User: The target is a MAE_28990/MAE_18760 family HEPN-like nuclease from Hyphomicrobiales.

Target sequence: MDDLIQRIANDRVWRIREISALHKQCTTSSISDDTRATLRKAFIAMIYAHWEGFVKSSADYYLEFVAMQGMKMNEIHSSFLSLYFKNQILLGEKSNKNSVMIDFCDSLVSNSDKVIKITHKNVINTHDNLNSKVLVEILICLGLDTEAFETKHKFIDRSLVARRNNIAHGNYEKVDEEEMEEVKRTVIEIMETFRTLVENAATEKRFARPAGKPLAEAAA

Starting nanobody, numbered sequentially: QVQLVESGGGLVQAGGSLRLSCAASESLDDILRVGWFRQAPGPEREFVATIFLETDFTYYRNSVKGRFTISRDNAKNTVYLQMNNMKPEDTAVYYCAAQRATESSRSRVYQYWGQGTQVTVSS

Predicted starting complex, target first:
């Protein structure tokens, strides 16, 4: 728990420092208006990179944290169970032999009380284009609440990602001071939202399967 | 084509308050931001305040910060400028302007402008 919280905090600190350093240059009066306008475009590209990087790192740290909890197959949330079985599902799809799928089904039944080994490397994918749809898929993959970002989808897609894409592809893009300030404030806000979501999920053990109705209660 | 209509201007004593309204002809769903500008006698129109409608982020000219508040009412397709503790230097024609989210910003940030409303602050 404390290791997860500290790793996320450490990752955020250096990103905020870089964002703040470039923002200071974007607002200095000692450079020309043309230079400031150019720096504001660089700021959009950099702050997008930190948004993507922070989501990727925080998600990876959470998945690693879940992997270390020693969860049994019948105790873990289905999102992580799907990651465990992904290779078996792919193997069954490529095989022409019914025995491969039968072995997979037998494994499900036989190993429900066994601790699962979750692969956490190379699982989280931002596709170098962390738009609202990609963000939702990452949240689903981690069993996290997708509603936390519902009011930010338009901002992420239009004001952040599309603008970064224009800049990255060398297309003409002009960013004024007000747009830069809106993006800075909002990206810092959504980074904090993602951090809080991960830390709360870890604390509340949302990686565990929800409690079902006790079998013995029915007496019937 | 978005049409904008300002209202609520008039005469006010120094230290008083006015609320300006900017009514849009269409839903604000396609509008990225709405800004207020003002023009005193003279050549230059100056920025006053803006609200970004996707995030509710607000930004103010330093001389009005703490005295003016920009807000919106989506149900009425209207943006407001609440002007408190008004000063004689606030005397100007006030304009609202809008940037549509789907239009190019290459030549102009705000594509749609209202007709303006006169605000006069007497000492």
């Amino acid at each position: 728990m404390d290791d997860l919280i500290q790793r996320i905090a450490n990752d955020r600190v250096w990103r905020i420092r870089e964002i703040s350093a470039l923002h200071k240059q974007c607002t200095t009066s000692s450079i020309s208006d043309d230079t400031r306008a150019t720096l504001r475009k660089a700021f959009i590209a950099m702050i997008y990179a930190h948004w993507e990087g922070f989501v990727k790192s925080s998600a990876d740290y959470y998945l690693e944290f879940v992997a270390m909890q020693g969860m049994k197959m019948n105790e873990i949330h289905s999102s992580f169970l799907s990651l465990y079985f992904k290779n078996q599902i792919l193997l069954g799809e490529k095989s022409n032999k019914n025995s491969v799928m039968i072995d997979f089904c037998d494994s499900l039944v036989s190993n429900s009380d066994k601790v699962i080994k979750i692969t956490h490397k190379n699982v989280i994918n931002t596709h170098d284009n962390l738009n609202s749809k990609v963000l939702v898929e990452i949240l689903i993959c981690l069993g996290l609440d997708t509603e936390a970002f519902e009011t930010k989808h338009k901002f992420i897609d239009r004001s952040l990602v599309a603008r970064r894409n224009n800049i990255a592809h060398g297309n003409y893009e002009k960013v004024d001071e007000e747009e830069m300030e809106e993006v800075k404030r909002t990206v810092i806000e959504i980074m904090e939202t993602f951090r809080t979501l991960v830390e709360n999920a870890a604390t509340e053990k949302r990686f565990a399967r929800p409690a079902g109705k006790p079998l013995a209660e029915a007496a019937a | 084509q978005v049409q904008l209509v300002e209202s609520g201007g008039g005469l006010v004593q120094a230290g008083g308050s006015l609320r300006l309204s900017c009514a849009a002809s269409e839903s604000l769903d396609d509008i990225l931001r709405v800004g207020w500008f003002r023009q005193a006698p003279g050549p230059e129109r100056e920025f006053v305040a803006t609200i970004f409608l996707e995030t509710d982020f607000t930004y103010y000219r330093n001389s009005v910060k703490g005295r003016f508040t920009i807000s919106r009412d989506n149900a009425k397709n209207t943006v407001y400028l609440q002007m408190n503790n008004m000063k004689p230097e606030d005397t100007a024609v006030y304009y609202c302007a809008a940037q549509r989210a789907t239009e190019s910003s290459r030549s102009r940030v705000y594509q749609y402008w209202g007709q303006g409303t006169q605000v006069t602050v007497s000492s």

Expert: All structures and binding changes described here are computational predictions rather than experimental observations.

User: The first mutant is R106I. The binder's Arg106, in CDR3, has no steady target contact. What happens?

Expert: There is a large predicted loss, with no reliable binding pose. The contacts don't explain it, so the starting design remains the reference.

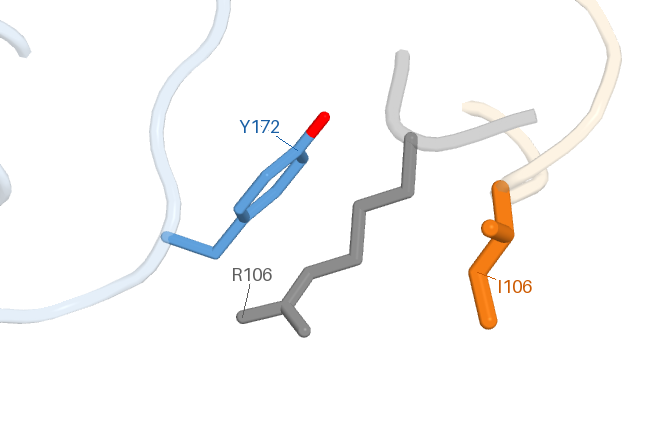
R106I overlaid on the reference pose near Tyr172, with the old side chain gray, the new one orange and target residues blue. The close-ups each come from a single predicted structure, whose polar contacts are dashed; the text goes by what most predictions agree on, which may be fewer bonds.

User: What about F52N with Y59R, in CDR2? Phe52 rests against the target's Glu178, Glu179 and Glu182. Tyr59 hydrogen-bonds to Glu177 and lies against Glu178 and Glu181.

Expert: Predicted affinity is lower. Asn52 hydrogen-bonds to Glu182 and Arg59 forms a salt bridge with Glu178, but the pose shifts, and the binder's Arg33 trades its bridges to Asp176 and Glu178 for Glu182. The new polar contacts probably cannot replace the broad aromatic packing.

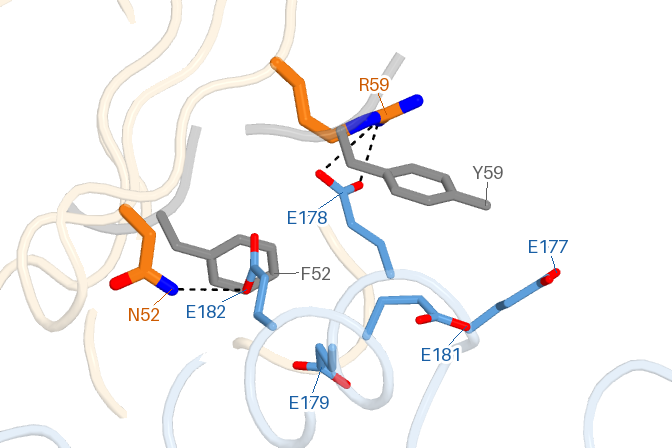
F52N and Y59R with Glu177, Glu178, Glu179, Glu181 and Glu182.

User: And V109L? Val109, in CDR3, only grazes the target's Asp176.

Expert: The modelled interface deteriorates sharply, leaving no dependable pose. A larger, purely hydrophobic side chain may be a poor neighbour for a carboxylate.

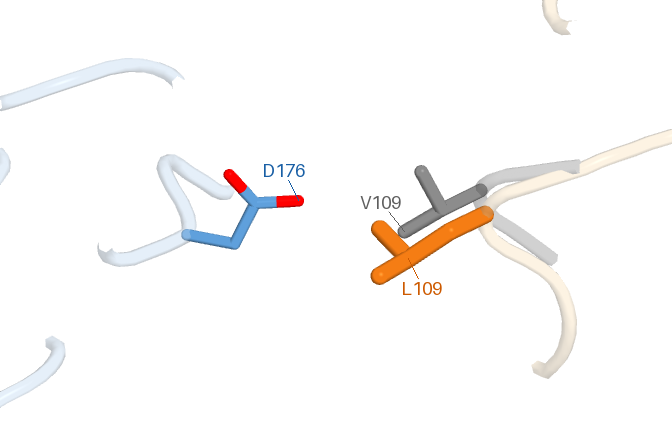
V109L overlaid on the reference pose beside Asp176.

User: How does F52M fare, replacing the ring that covers Glu178, Glu179 and Glu182?

Expert: The modelled interaction gets weaker. Met52 reaches the same glutamates, but the binder's Tyr59 loses its packing against Glu181. A rigid, flat ring may support this patch better than a flexible chain.

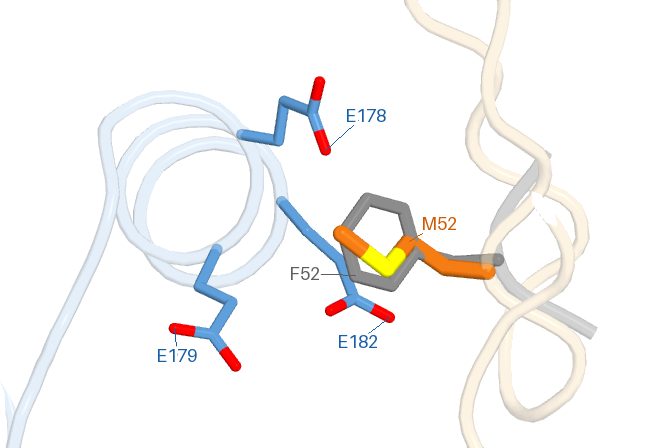
F52M with Glu178, Glu179 and Glu182.

User: What does V109H do to that faint contact with Asp176?

Expert: It brings a large predicted gain, and this mutant becomes the reference. His109 both lies against Asp176 and hydrogen-bonds to it. Unlike valine or leucine, histidine can donate a hydrogen bond to the carboxylate, which likely explains the difference.

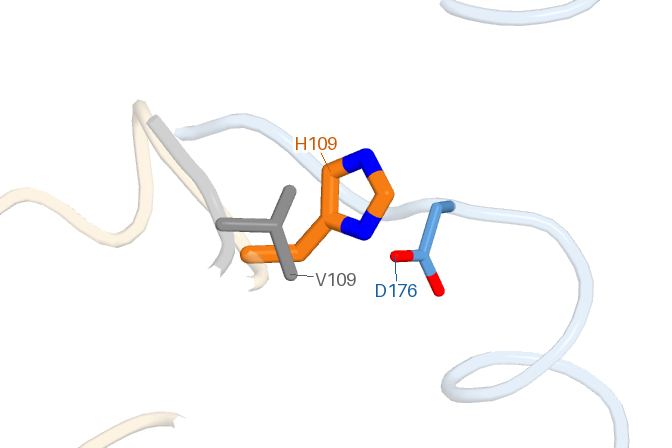
V109H beside Asp176.

User: Next comes L32Y with E54Y. Leu32, in CDR1, just brushes the target's Ser159 and Glu179. Glu54, in CDR2, touches Lys154 and Phe155, forms a salt bridge with Arg158, hydrogen-bonds to Ser159 and sits near the like-charged Glu182.

Expert: The modelled interface improves, and both changes join the reference. Tyr32 hydrogen-bonds to Arg163 and Glu179, and rests on the latter. Tyr54 lies against Lys154, Phe155 and Arg158, hydrogen-bonding to that arginine. The binder's Asp29 also gains a backbone hydrogen bond with Lys154, and its Thr50 now hydrogen-bonds to Glu178. Better packing and relief from repulsion by Glu182 plausibly contribute, though the two changes cannot be credited separately.

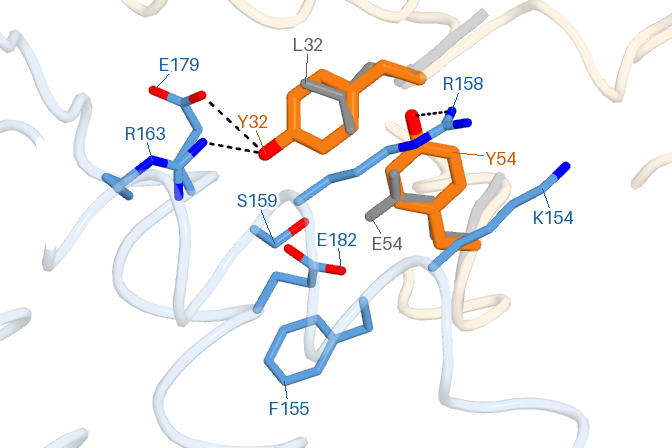
L32Y and E54Y with Lys154, Phe155, Arg158, Ser159, Arg163, Glu179 and Glu182.

User: What about R33E in CDR1? Arg33 forms salt bridges with the target's Asp176 and Glu178 and leans on Glu179.

Expert: Predicted affinity is far lower, and no convincing pose emerges. Reversing the charge presumably turns attraction to this acidic cluster into repulsion.

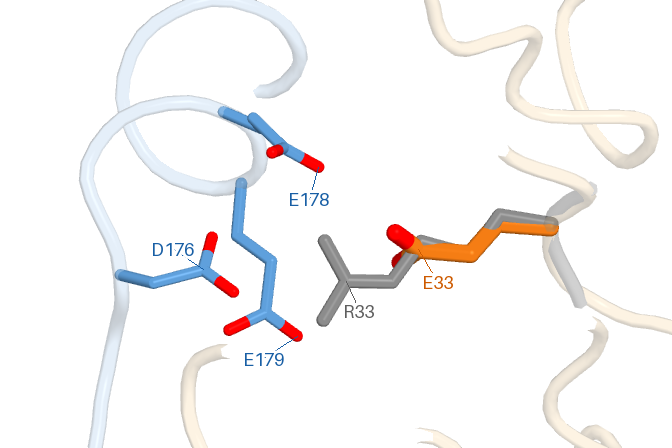
R33E overlaid on the reference pose near Asp176, Glu178 and Glu179.

User: And Y54R, replacing the tyrosine against Lys154, Phe155 and Arg158?

Expert: That gives a predicted loss. Arg54 still touches Lys154 and Arg158 and hydrogen-bonds to Ser159, but the Phe155 contact goes, as does the bond between the binder's Asp29 and Lys154. Placing a positive charge beside Arg158 probably adds to the cost.

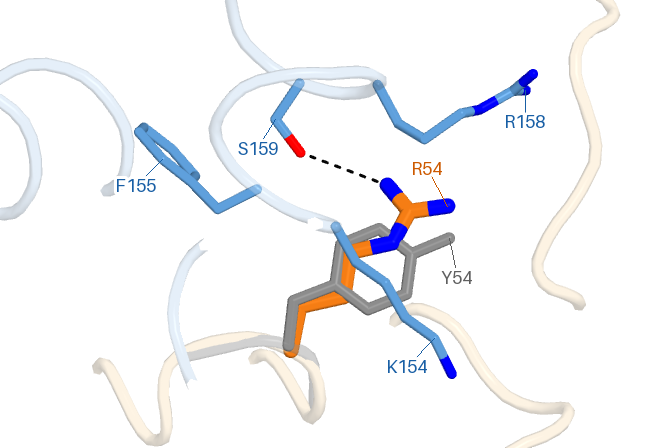
Y54R with Lys154, Phe155, Arg158 and Ser159.

User: Suppose R33Y is combined with R106L. Arg33 engages the acidic cluster, while Arg106 still has no steady partner.

Expert: The modelled interaction gets much weaker, with no trustworthy pose. Tyrosine cannot make Arg33's salt bridges, but replacing either arginine alone was already very costly, so either change could be responsible.

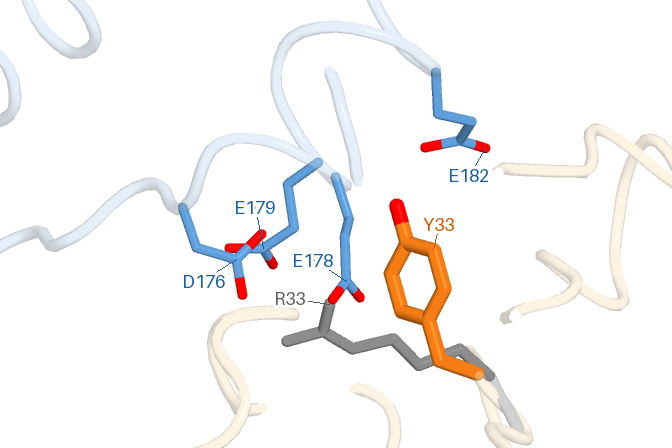
R33Y overlaid on the reference pose near Asp176, Glu178, Glu179 and Glu182.

User: How about Y32R with Y54L? Tyr32 bonds to Arg163 and Glu179, and Tyr54 covers Lys154, Phe155 and Arg158.

Expert: The modelled interface deteriorates. Arg32 forms salt bridges with Glu179 and Glu182 and hydrogen-bonds to Ser159, but gives up Arg163. Leu54 touches only Lys154, and the binder's Asp29 loses its bond there. The added bridges apparently do not make up for what the tyrosines supplied, though each change's share is unclear.

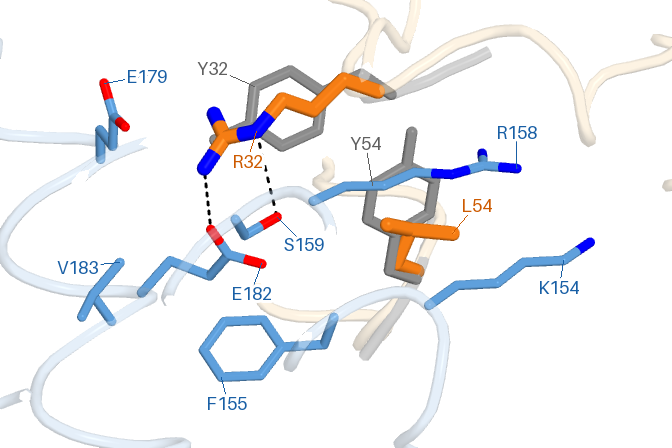
Y32R and Y54L with Lys154, Phe155, Arg158, Ser159, Glu179 and Glu182.

User: What happens with E103G? Glu103, in CDR3, makes no lasting contact with the target.

Expert: Predicted affinity is higher, so Gly103 is carried into the reference. It only skims the target's Glu173, which hardly explains the result. Removing a negative charge near an acidic surface may help, or glycine may let the loop settle more comfortably.

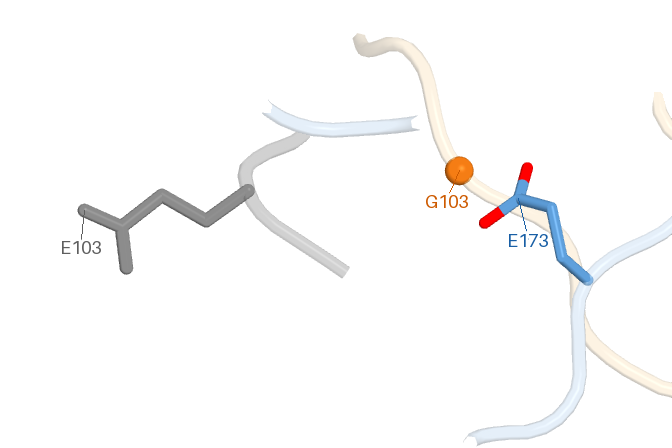
E103G near Glu173, with the earlier binder overlaid on the mutant's pose.

User: Now take Y54K with G103L, replacing the ring on Lys154, Phe155 and Arg158 and the glycine near Glu173.

Expert: The result is a large predicted loss. Lys54 loses the tyrosine's contacts and sits near the like-charged Lys154, which no longer bonds to the binder's Asp29. Leu103 does reach Arg158. Lost packing and repulsion at position 54 would fit the Y54R result, but the leucine may also contribute.

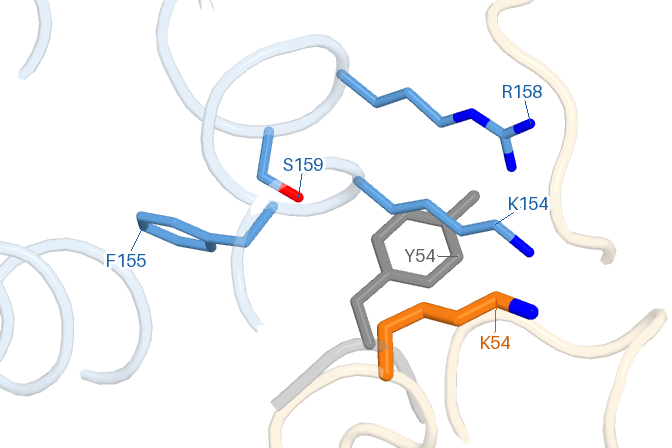
Y54K with Lys154, Phe155, Arg158 and Ser159.

User: What about D29N with D56E? Asp29, in CDR1, has that backbone hydrogen bond with Lys154, and Asp56, in CDR2, has no steady contact.

Expert: The modelled interaction gets weaker. Asn29 only brushes Lys154, and Glu56 finds no partner. The missing hydrogen bond may matter, but an indirect effect of Glu56 cannot be excluded.

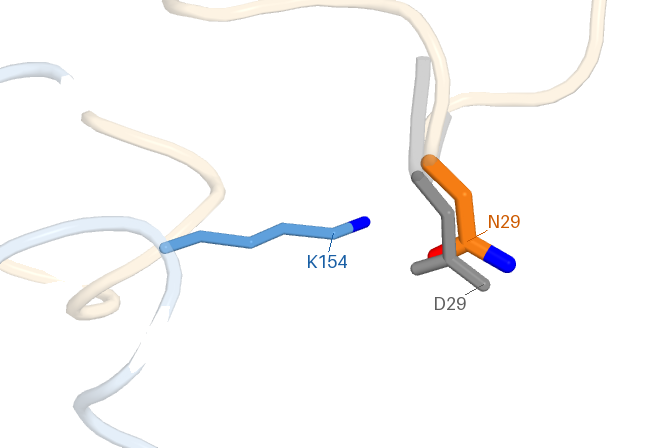
D29N beside Lys154.

User: And D29L alone, at that same contact with Lys154?

Expert: Predicted affinity is about the same, and the reference keeps Asp29. Leu29 retains the backbone hydrogen bond, suggesting that the contact does not need an acidic side chain.

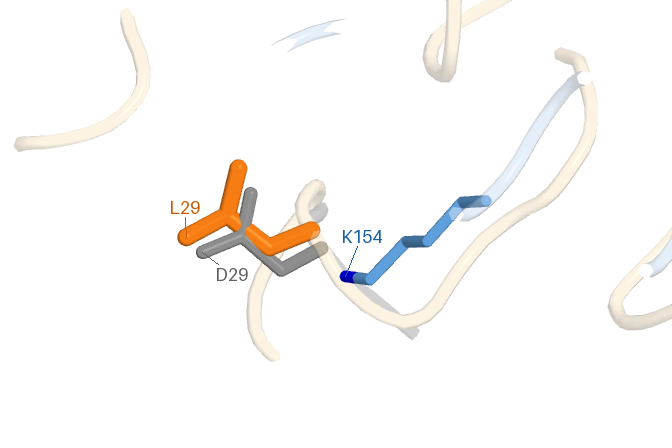
D29L beside Lys154.

User: What does F52D do where the ring meets Glu178, Glu179 and Glu182?

Expert: The modelled interface deteriorates badly, and no reliable pose remains. Aspartate removes the ring and puts a negative charge among glutamates, so lost packing and repulsion probably act together.

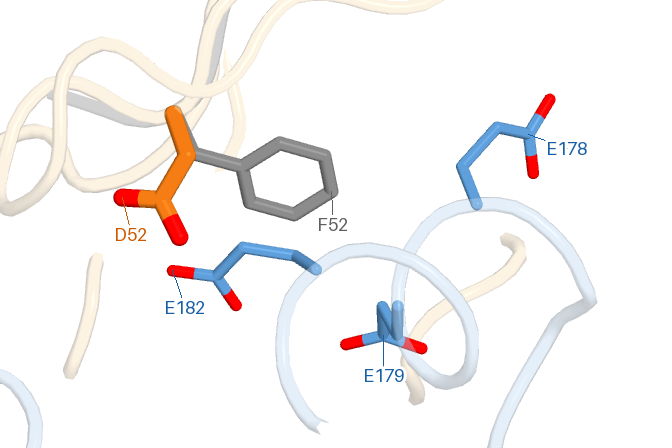
F52D overlaid on the reference pose near Glu178, Glu179 and Glu182.

User: How does D29S compare, given Asp29's backbone bond with Lys154?

Expert: The modelled interaction is essentially unchanged, so the reference stands. Ser29 keeps the bond, as leucine did. Backbone placement seems to matter more here than side-chain chemistry.

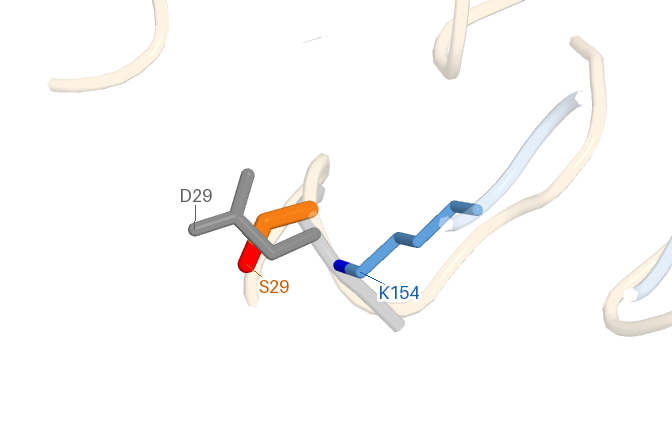
D29S beside Lys154.

User: What about Y54E with Q99L? Tyr54 lies across Lys154, Phe155 and Arg158, while Gln99, in CDR3, just grazes the target's Glu179.

Expert: Predicted affinity is much lower. Glu54 regains its salt bridge with Arg158 and hydrogen bond to Ser159, but again sits near Glu182. Leu99 makes no steady contact. In the binder, Asp29 loses its bond with Lys154, Tyr32 its bond with Glu179, and Arg33 its packing on Glu179. The disturbance appears to extend to CDR1, and neither change can be singled out.

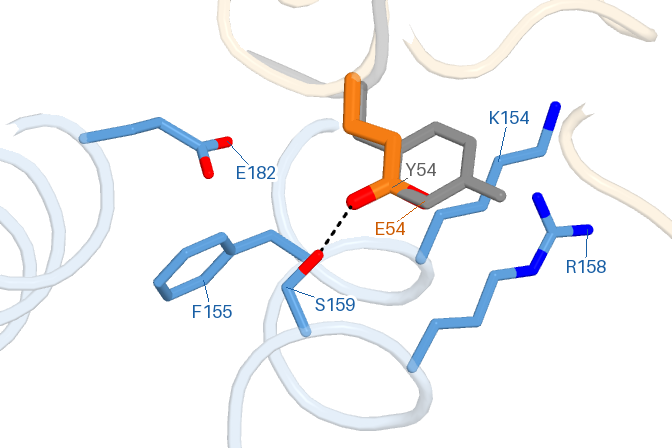
Y54E with Lys154, Phe155, Arg158, Ser159 and Glu182.

User: Which design comes out best overall?

Expert: The one carrying L32Y, E54Y, E103G and V109H. Its interface is modelled with confidence, and its predicted affinity is far higher than the starting design's.

Final sequence: QVQLVESGGGLVQAGGSLRLSCAASESLDDIYRVGWFRQAPGPEREFVATIFLYTDFTYYRNSVKGRFTISRDNAKNTVYLQMNNMKPEDTAVYYCAAQRATGSSRSRHYQYWGQGTQVTVSS

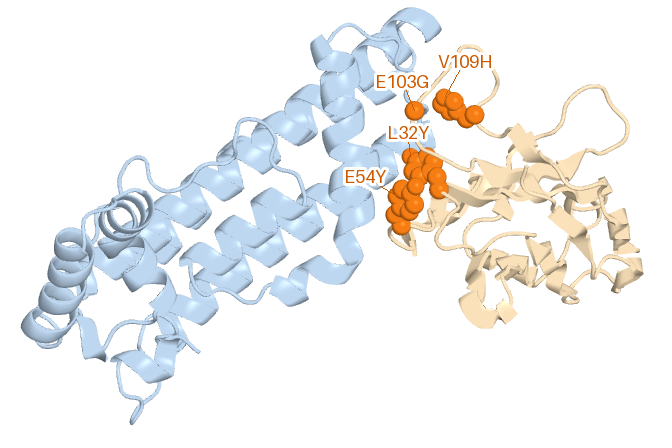
The whole final complex, with the target pale blue, the binder pale orange and side chains that differ from the start as orange spheres.

User: So what does this target want from a binder?

Expert: The predictions favor hydrogen-bond donors and aromatic rings against the target's acidic stretch from Asp176 to Glu182. In the final binder, Arg33 forms salt bridges with Asp176 and Glu179, while His109 hydrogen-bonds to both and to the Lys174 backbone. Tyr32 links Glu179 and Arg163. Phe52, Phe57 and Tyr59 lie along the helix's glutamates, whose aliphatic stems offer packing surface despite their charged tips.

At the neighbouring patch of Lys154, Phe155 and Arg158, the predictions favor tyrosine at binder position 54. With opposite charges close together there, a neutral ring that can also hydrogen-bond seems the best fit. Glycine is favored at 103, and 29 accepts aspartate, leucine or serine with the backbone bond intact.

The predictions argue against acidic residues at 33 or 52, removing the ring at 52, charged residues at 54 and leucine at 109. They also favor keeping Arg106, even though it has no steady contact with the target.